# Designing a minibinder for a DjlA N-terminal domain protein

The target is a co-chaperone DjlA N-terminal domain-containing protein from Spirosoma, and the sequence used may be just one domain of it. Its site is a mostly helical surface where hydrophobic side chains lie among polar and charged ones.

Target sequence: MAVQDLYMGLGALAYAVAKADGQLHSAESRAIRELLEAEPFGDVARCAFTLKEFHNDSPEEAYQFALRYFEANKRFLDRQRKFHFLRIAHTIADSHNDISDCERALLDRLKADLETL

Starting minibinder, 94 residues: NAAKKEEIRSLLKLVMRMIREFMRSNIDPDYKERLKKLYQKLKKIYDDGDYDEDAEEEVQEVLAEFLEIFEEAREEKKRRRDDDDEEEEEEEEQ

Predicted starting complex, target first:
């Protein structure tokens, strides 16, 4: 278990948020992959995102995948990193001023789940 | 140092897992052959157990190639979808 395992979770989380309203367009996918590239272990996050995209996982499957990685590696998931991951999720949801009820619910859920870790 | 070696070992295991997951996909056999070669490179490092700077460089190179394979596969999937749309249009015109 190591810090980079959190970024498997981050990549899956990014996919869950992006897919929350049912569609993930090519331009959005590219923008998200570029956003993840800027992170420490960004290549890991991009791989996780792309695997979910290629397999067309449901948002719920990807979200649970992310939580499993966060929980397994929670000793590396301090308050600063939790806040940062939540910011990234919010940025993805806001990418086109297109926050759906599904995305809002997912962000609220993420905040609560991260607080219980 | 021990912390750096564990970071390298952990990344190597993670990339090996991701490669296995992608090989389970319905993708062109040529991609599967390239992925198998990448996996074998990582497995050799894992079996050797020597997680030095040369090992880290090789793991990073494999990860970069893995991402390239993703991009190629994504473009092929998009192209295949476009071909299917073209076939439907031809059938309707008949």
């Amino acid at each position: 278990m190591a810090v980079q395992d959190l970024y498997m979770g981050l990549g899956a989380l990014a996919y869950a948020v992006a897919k929350a309203d049912g569609q993930l367009h090519s331009a959005e996918s590219r923008a998200i992959r570029e956003l993840l590239e800027a992170e420490p272990f960004g290549d890991v996050a991009r791989c996780a995102f792309t695997l979910k995209e290629f397999h067309n996982d449901s948002p719920e499957e990807a979200y649970q995948f992310a939580l499993r990685y966060f929980e397994a590696n929670k000793r590396f998931l301090d308050r600063q990193r939790k806040f940062h991951f939540l910011r990234i999720a919010h940025t993805i949801a806001d990418s086109h001023n297109d926050i759906s009820d599904c995305e809002r619910a997912l962000l609220d859920r993420l905040k609560a789940d991260l607080e219980t870790l | 140092n021990a912390a750096k070696k564990e970071e390298i070992r952990s990344l190597l295991k993670l990339v090996m897992r991701m490669i296995r997951e992608f090989m389970r996909s319905n993708i062109d056999p040529d991609y599967k052959e390239r992925l198998k070669k990448l996996y074998q490179k990582l497995k050799k490092i894992y079996d050797d157990g020597d997680y030095d700077e040369d090992a880290e460089e090789e793991v990073q190179e494999v990860l970069a190639e893995f991402l390239e394979i993703f991009e190629e596969a994504r473009e092929e999937k998009k192209r295949r979808r476009d071909d299917d749309d073209e076939e439907e249009e031809e059938e309707e015109e008949q």

The binder meets the site mainly through helices 1 and 3. All structures and binding effects described here are computed, and none has been measured. Each candidate is made from, and compared with, the best design so far, called the parent sequence.

## The hydrophobic patch and its charged border

Candidate 1. In binder helix 1, Met18 rests against target Met8, Cys47 and Leu51. In helix 3, Arg74 touches target Arg33, hydrogen-bonds to Thr50 and forms a salt bridge with Glu53. Do p.Met18Tyr and p.Arg74Met together help or hurt binding?

Result: They hurt predicted binding greatly, and no reliable complex emerges. Tyrosine may crowd the patch, and methionine cannot form the salt bridge, but their effects are not separated.

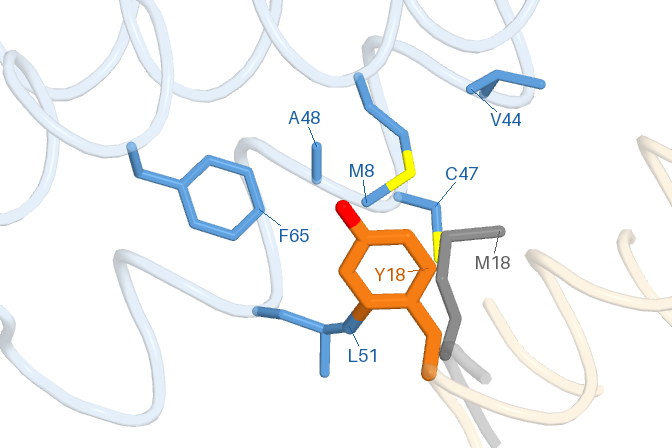
Binder p.Met18Tyr near target Met8, Cys47 and Leu51, with the old side chain gray, the new one orange and target residues blue. In every panel, a dashed line is a polar contact in that particular model; only those that persist from model to model count as bonds in the text.

Candidate 2. Binder Arg74 pairs with target Glu53 but also lies near the positive charge of target Arg33. True or false: does p.Arg74Trp weaken binding?

Result: True, predicted binding is far weaker, with no dependable placement on the target. The bulky, neutral ring probably suits this polar border poorly.

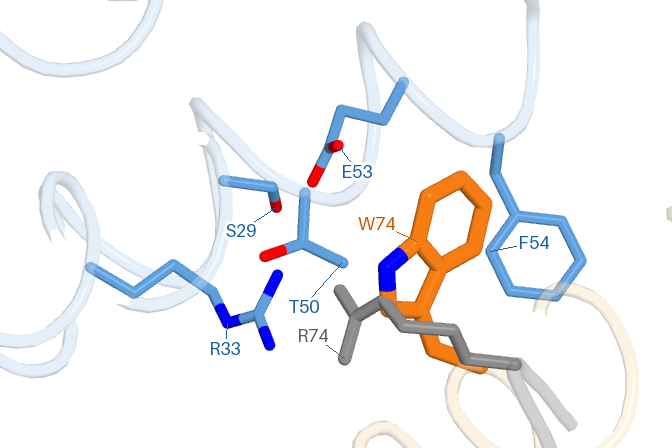
Binder p.Arg74Trp beside target Arg33, Thr50, Glu53 and Phe54.

Candidate 3. The substitution p.Arg74Ile puts a branched hydrocarbon where the binder's arginine bonds to target Thr50 and Glu53. Does it improve binding?

Result: No, modelled binding is worse. Ile74 lies against target Thr50, Glu53 and Phe54, and binder Glu71, Lys77 and Lys78 gain polar links to target Arg46, the Phe54 backbone and Ser29, respectively. These apparently cannot make up for the arginine's bonds.

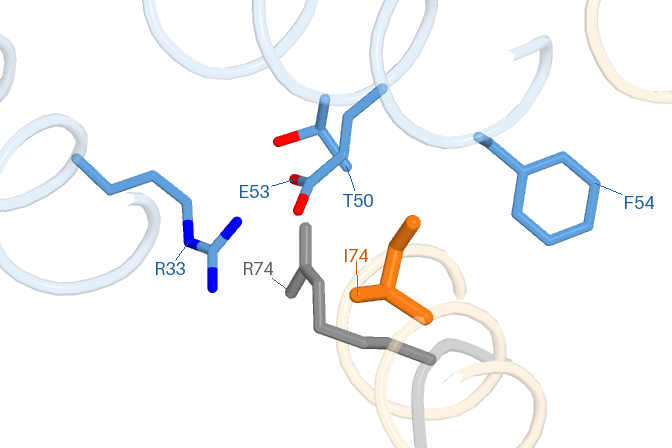
Binder p.Arg74Ile with target Arg33, Thr50, Glu53 and Phe54.

Candidate 4. In binder helix 1, Met18 touches target Met8, Cys47 and Leu51, while Phe22 covers target Leu51 and Phe54. Do p.Met18Arg and p.Phe22Glu help or hurt?

Result: They hurt badly in the prediction, which finds no convincing complex. Burying charges against a hydrophobic surface is probably costly, though either substitution could dominate.

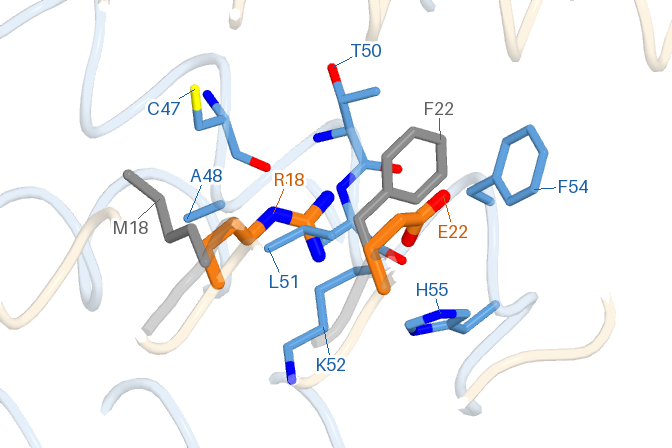
Binder p.Met18Arg and p.Phe22Glu, overlaid on the parent's pose, near target Cys47, Leu51 and Phe54.

## Along binder helix 1

Candidate 5. Binder Leu11 only grazes target Gln4 and Val44. Is it true that p.Leu11Phe makes a weaker binder?

Result: True, it is predicted to be weaker. Phe11 settles against target Gln4, but the backbone of binder Glu7 loses its hydrogen bond to that residue. The larger ring may disturb how this end of the helix sits.

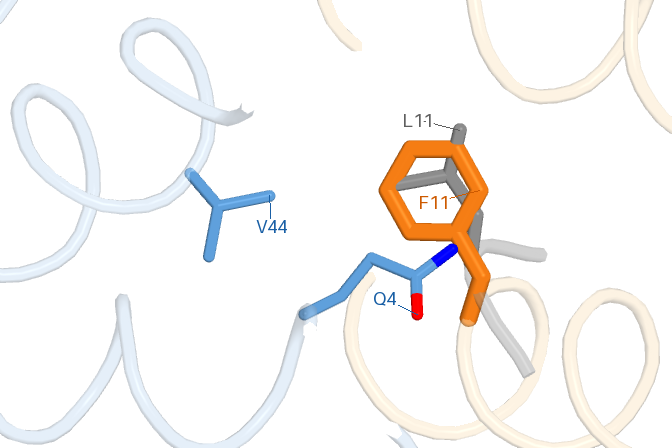
Binder p.Leu11Phe beside target Gln4 and Val44.

Candidate 6. Binder Glu7 touches target Phe41 and bonds through its backbone to target Gln4, while binder Glu21 leans on target Leu51. Do p.Glu7Ile and p.Glu21Ser improve binding?

Result: Yes, predicted binding rises, and both enter the parent sequence. Ile7 keeps the backbone bond but leaves target Phe41. Ser21 still touches target Leu51 and adds a backbone hydrogen bond to target His55. Removing charge near hydrophobic residues may help, but neither substitution can be credited alone.

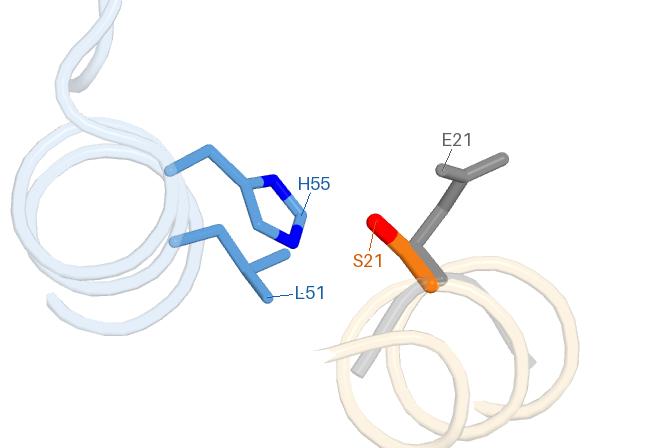
Binder p.Glu21Ser beside target Leu51 and His55.

Candidate 7. Binder Ser10 makes only glancing contact with target Met1, Ala2, Gln4 and Asp5. Does p.Ser10Trp help or hurt?

Result: It hurts computed binding severely, leaving the binder's position uncertain. There may be too little room for tryptophan beside the target's N-terminus.

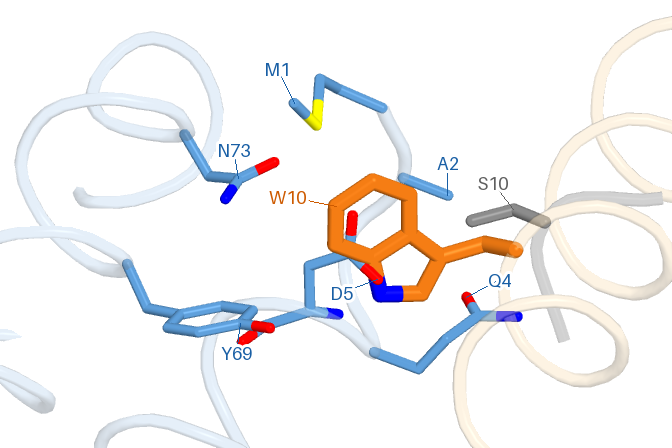
Binder p.Ser10Trp, overlaid on the parent's pose, near target Met1, Ala2, Gln4 and Asp5.

Candidate 8. Binder Arg17 hydrogen-bonds to target Tyr69, and Lys77 in helix 3 lies against target Phe54. True or false: do p.Arg17Lys and p.Lys77Tyr weaken binding?

Result: True, expected binding falls sharply, with no trustworthy bound arrangement. Lysine keeps the charge but may miss arginine's hydrogen bond, or tyrosine may crowd target Phe54.

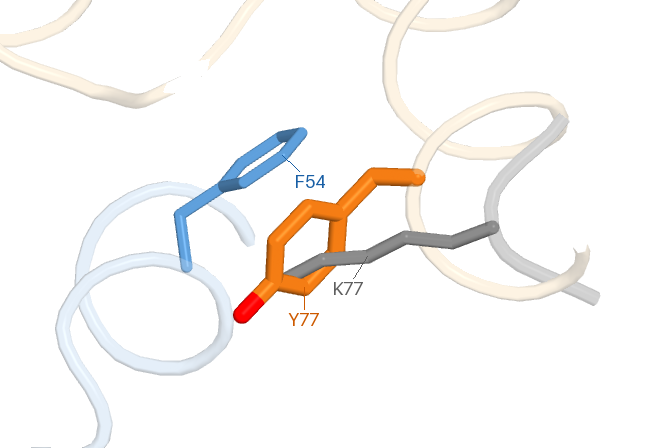
Binder p.Lys77Tyr beside target Phe54.

Candidate 9. Binder Leu14 touches target Gln4, Asp5 and Met8, and Phe70 in helix 3 touches target Cys47, Thr50, Leu51 and Phe54. Do p.Leu14Gln and p.Phe70Asp strengthen binding?

Result: No, predicted binding is far worse, and the complex cannot be modelled reliably. Both put polar groups into largely hydrophobic contacts, where shedding water is probably expensive.

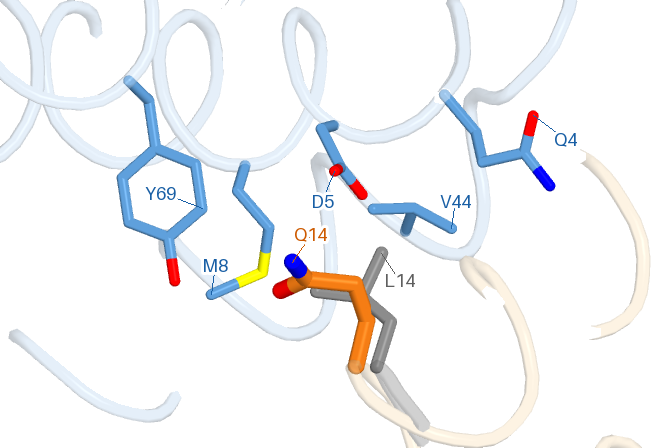
Binder p.Leu14Gln, overlaid on the parent's pose, near target Gln4, Asp5 and Met8.

Candidate 10. Binder Leu11 brushes target Gln4 and Val44, while Ser21 contacts target Leu51 and His55. Do p.Leu11Ser and p.Ser21Phe help or hurt?

Result: They hurt predicted binding greatly, and no clear binding mode remains. Serine may remove hydrophobic support for helix 1, or phenylalanine may be too large for its position.

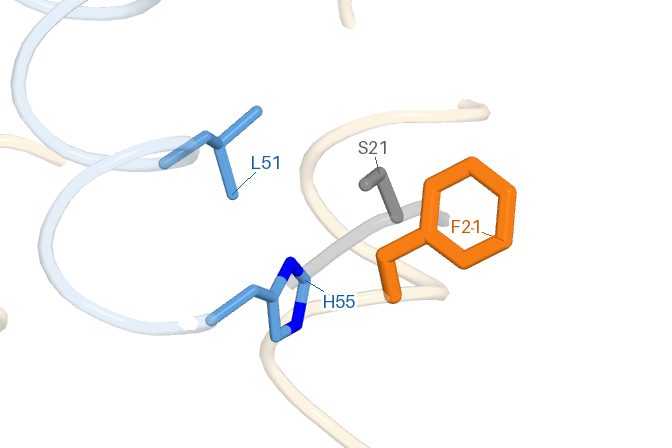
Binder p.Ser21Phe beside target Leu51 and His55.

## The flanks of the interface

Candidate 11. In binder helix 3, Arg74 now hydrogen-bonds to target Ser29 and Thr50, touches Arg33 and pairs with Glu53. Is it true that p.Arg74Tyr weakens binding?

Result: True, modelled binding is far weaker. Tyr74 touches and hydrogen-bonds to target Glu53. Binder Glu6 gains a bond to the target Met1 backbone, and binder Ser25 and Ile27 meet target Phe54. However, binder Ser21, Leu67 and Phe70 lose packing against target Leu51, Arg46 and Phe54, respectively. Without arginine's charge and reach, the interface seems to shift.

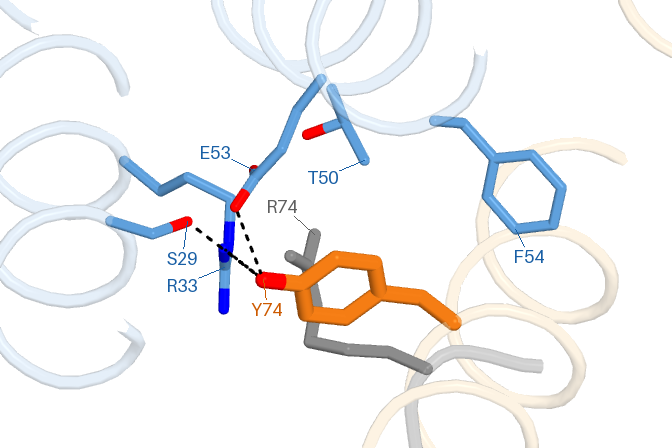
Binder p.Arg74Tyr among target Ser29, Arg33, Thr50 and Glu53.

Candidate 12. With Ile7 and Ser21 in the parent sequence, binder Leu11 still only skims target Gln4 and Val44. Does p.Leu11Phe improve binding in this setting?

Result: No, predicted binding is far worse. Phe11 again rests on target Gln4, and the contacts do not explain so large a drop.

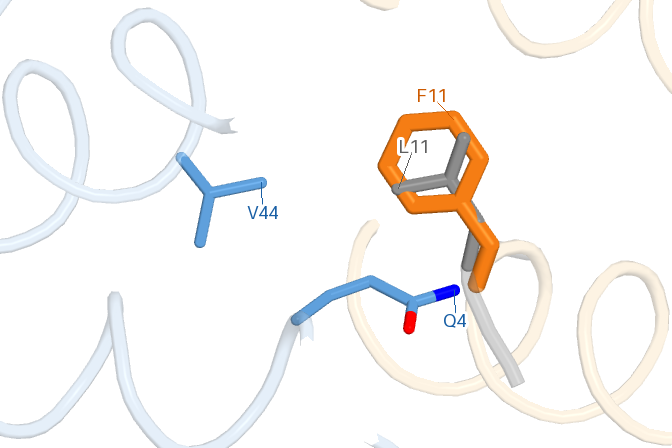
Binder p.Leu11Phe with target Gln4 and Val44.

Candidate 13. Binder Ser21 contacts target Leu51 and His55, and Arg74 bonds to target Ser29, Thr50 and Glu53. Do p.Ser21Asp and p.Arg74Leu help or hurt?

Result: They hurt computed binding. Asp21 makes no lasting contact, while Leu74 lies against target Thr50, Glu53 and Phe54. Binder Glu71 and Glu75 gain salt bridges to target Arg46 and Arg33, but binder Leu14, Arg17 and Met18 lose their respective contacts with target Gln4, Tyr69 and Leu51. A looser helix 1 and the missing arginine bonds may outweigh the gains.

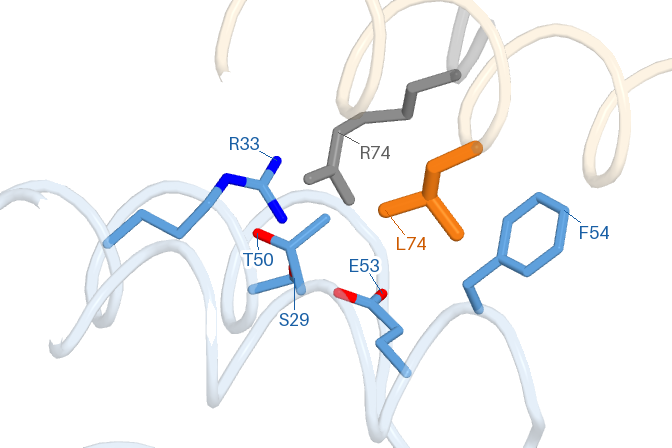
Binder p.Arg74Leu near target Arg33, Thr50, Glu53 and Phe54.

Candidate 14. In binder helix 3, Leu63 rests on target Asp43 and Lys77 on target Phe54. True or false: do p.Leu63Asp and p.Lys77Tyr weaken binding?

Result: True, it is predicted to be far weaker, with no credible docking. Asp63 may repel target Asp43. Tyr77, shared with candidate 8, is also suspect but is not tested alone.

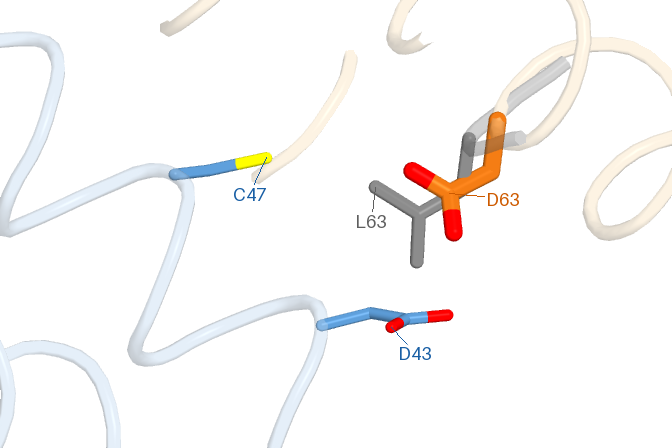
Binder p.Leu63Asp, overlaid on the parent's pose, near target Asp43 and Cys47.

## The central contacts and the helix behind them

Candidate 15. Phe66, in binder helix 3, sits against target Cys47. Does p.Phe66Met improve binding?

Result: Yes, predicted binding goes up, and Met66 joins the parent sequence. It still touches target Cys47. Binder Leu11 and Ile27 now meet target Gln4 and Phe54, respectively, and Ser21 gains a hydrogen bond to target His55 as Ser25 loses its own. Flexible methionine may let the helices settle more comfortably.

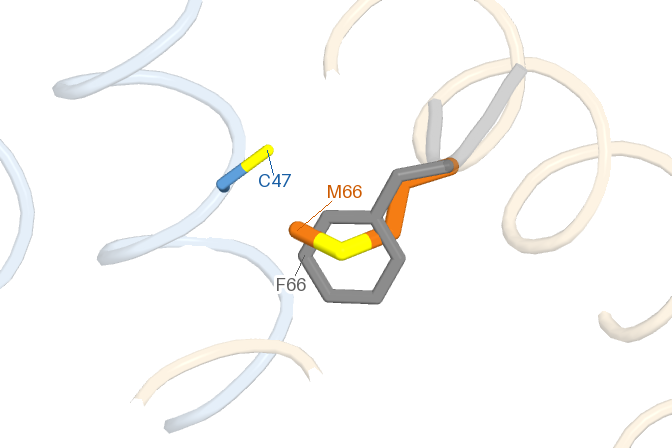
Binder p.Phe66Met beside target Cys47.

Candidate 16. In binder helix 1, Met18 and Phe22 together cover target Met8, Cys47, Leu51 and Phe54. Do p.Met18Phe and p.Phe22Pro help or hurt?

Result: They hurt modelled binding severely, leaving no well-defined complex. Proline probably disrupts the helix, and a rigid ring at position 18 may also fit poorly.

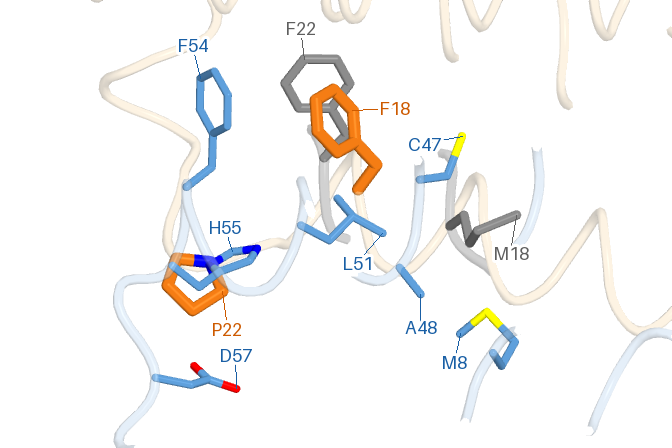
Binder p.Met18Phe and p.Phe22Pro, overlaid on the parent's pose, near target Met8, Cys47, Leu51 and Phe54.

Candidate 17. Binder Phe22 touches target Leu51 and Phe54, whereas Asp30 in helix 2 has no consistent target contact. Is it true that p.Phe22Leu with p.Asp30Glu weakens binding?

Result: True, expected binding is weaker. Leu22 keeps the same partners and Glu30 stays off the target, but binder Ser21 loses contact with target Leu51. Leucine may fill the space less well than the ring, although an effect of Glu30 cannot be excluded.

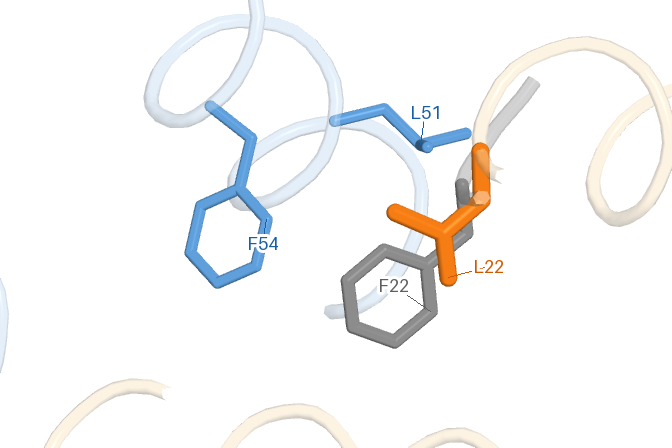
Binder p.Phe22Leu beside target Leu51 and Phe54.

Candidate 18. Phe70, in binder helix 3, spans target Cys47, Thr50, Leu51 and Phe54. Does p.Phe70Ala improve binding?

Result: Yes, predicted binding improves, and Ala70 enters the parent sequence. It touches only target Phe54, but binder Ser25 now nestles against target Phe54 and His55, and Leu63 reaches target Cys47. A small, nonpolar side chain may allow the surrounding surfaces to fit better.

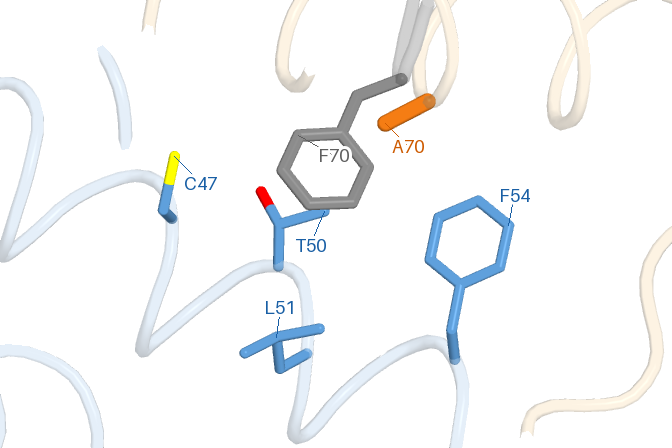
Binder p.Phe70Ala among target Cys47, Thr50, Leu51 and Phe54.

Candidate 19. Leu35, in binder helix 2, makes no sustained contact with the target. Does p.Leu35Val help or hurt?

Result: It hurts predicted binding greatly, and the binder cannot be placed with confidence. Interface contacts do not explain this. Valine, shorter and less suited to helices, may unsettle the binder's own fold.

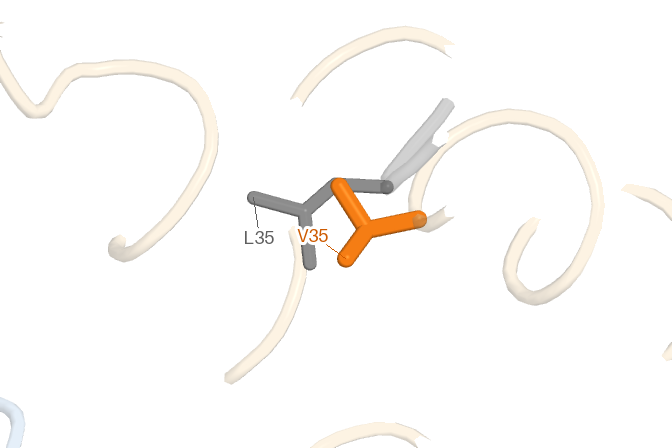
Binder p.Leu35Val, with no target residue close enough to be drawn.

## What this target wants from a binder

The best design is candidate 18, which carries p.Glu7Ile, p.Glu21Ser, p.Phe66Met and p.Phe70Ala. It is predicted to bind far better than the starting design, with a confidently modelled interface.

Final sequence: NAAKKEIIRSLLKLVMRMIRSFMRSNIDPDYKERLKKLYQKLKKIYDDGDYDEDAEEEVQEVLAEMLEIAEEAREEKKRRRDDDDEEEEEEEEQ

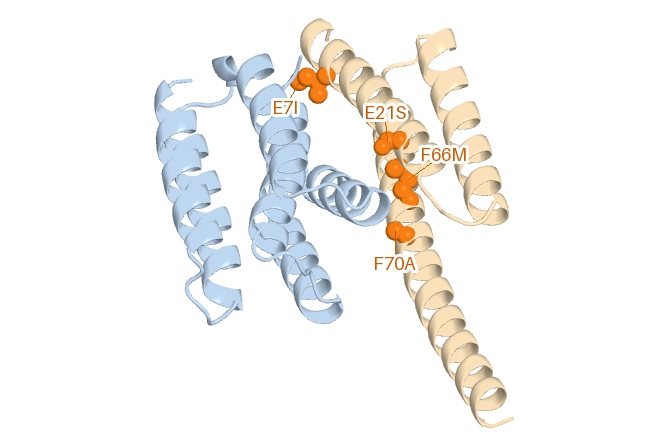
The whole final complex, with the target pale blue, the binder pale orange and side chains that differ from the start as orange spheres.

The predictions favor a hydrophobic face over target Met8, Cys47, Leu51 and Phe54, supplied by binder Leu14, Met18, Phe22, Ile27, Leu63 and Leu67. Within that face, they prefer flexible methionine at position 66 and small alanine at 70 to phenylalanine.

At the edges, they favor the long, positive binder Arg74, which bonds to target Thr50 and Glu53 despite the nearby target Arg33. They also favor binder Ile7 with Ser21 over the original glutamates, and the best design retains Arg17's hydrogen bond to target Tyr69.

The predictions argue against large rings at binder positions 10 and 11, hydrophobic or aromatic replacements for Arg74, and valine at 35. Paired substitutions suggest, less firmly, avoiding charges in the hydrophobic face, rings at 18, 21 and 77, and proline within helix 1.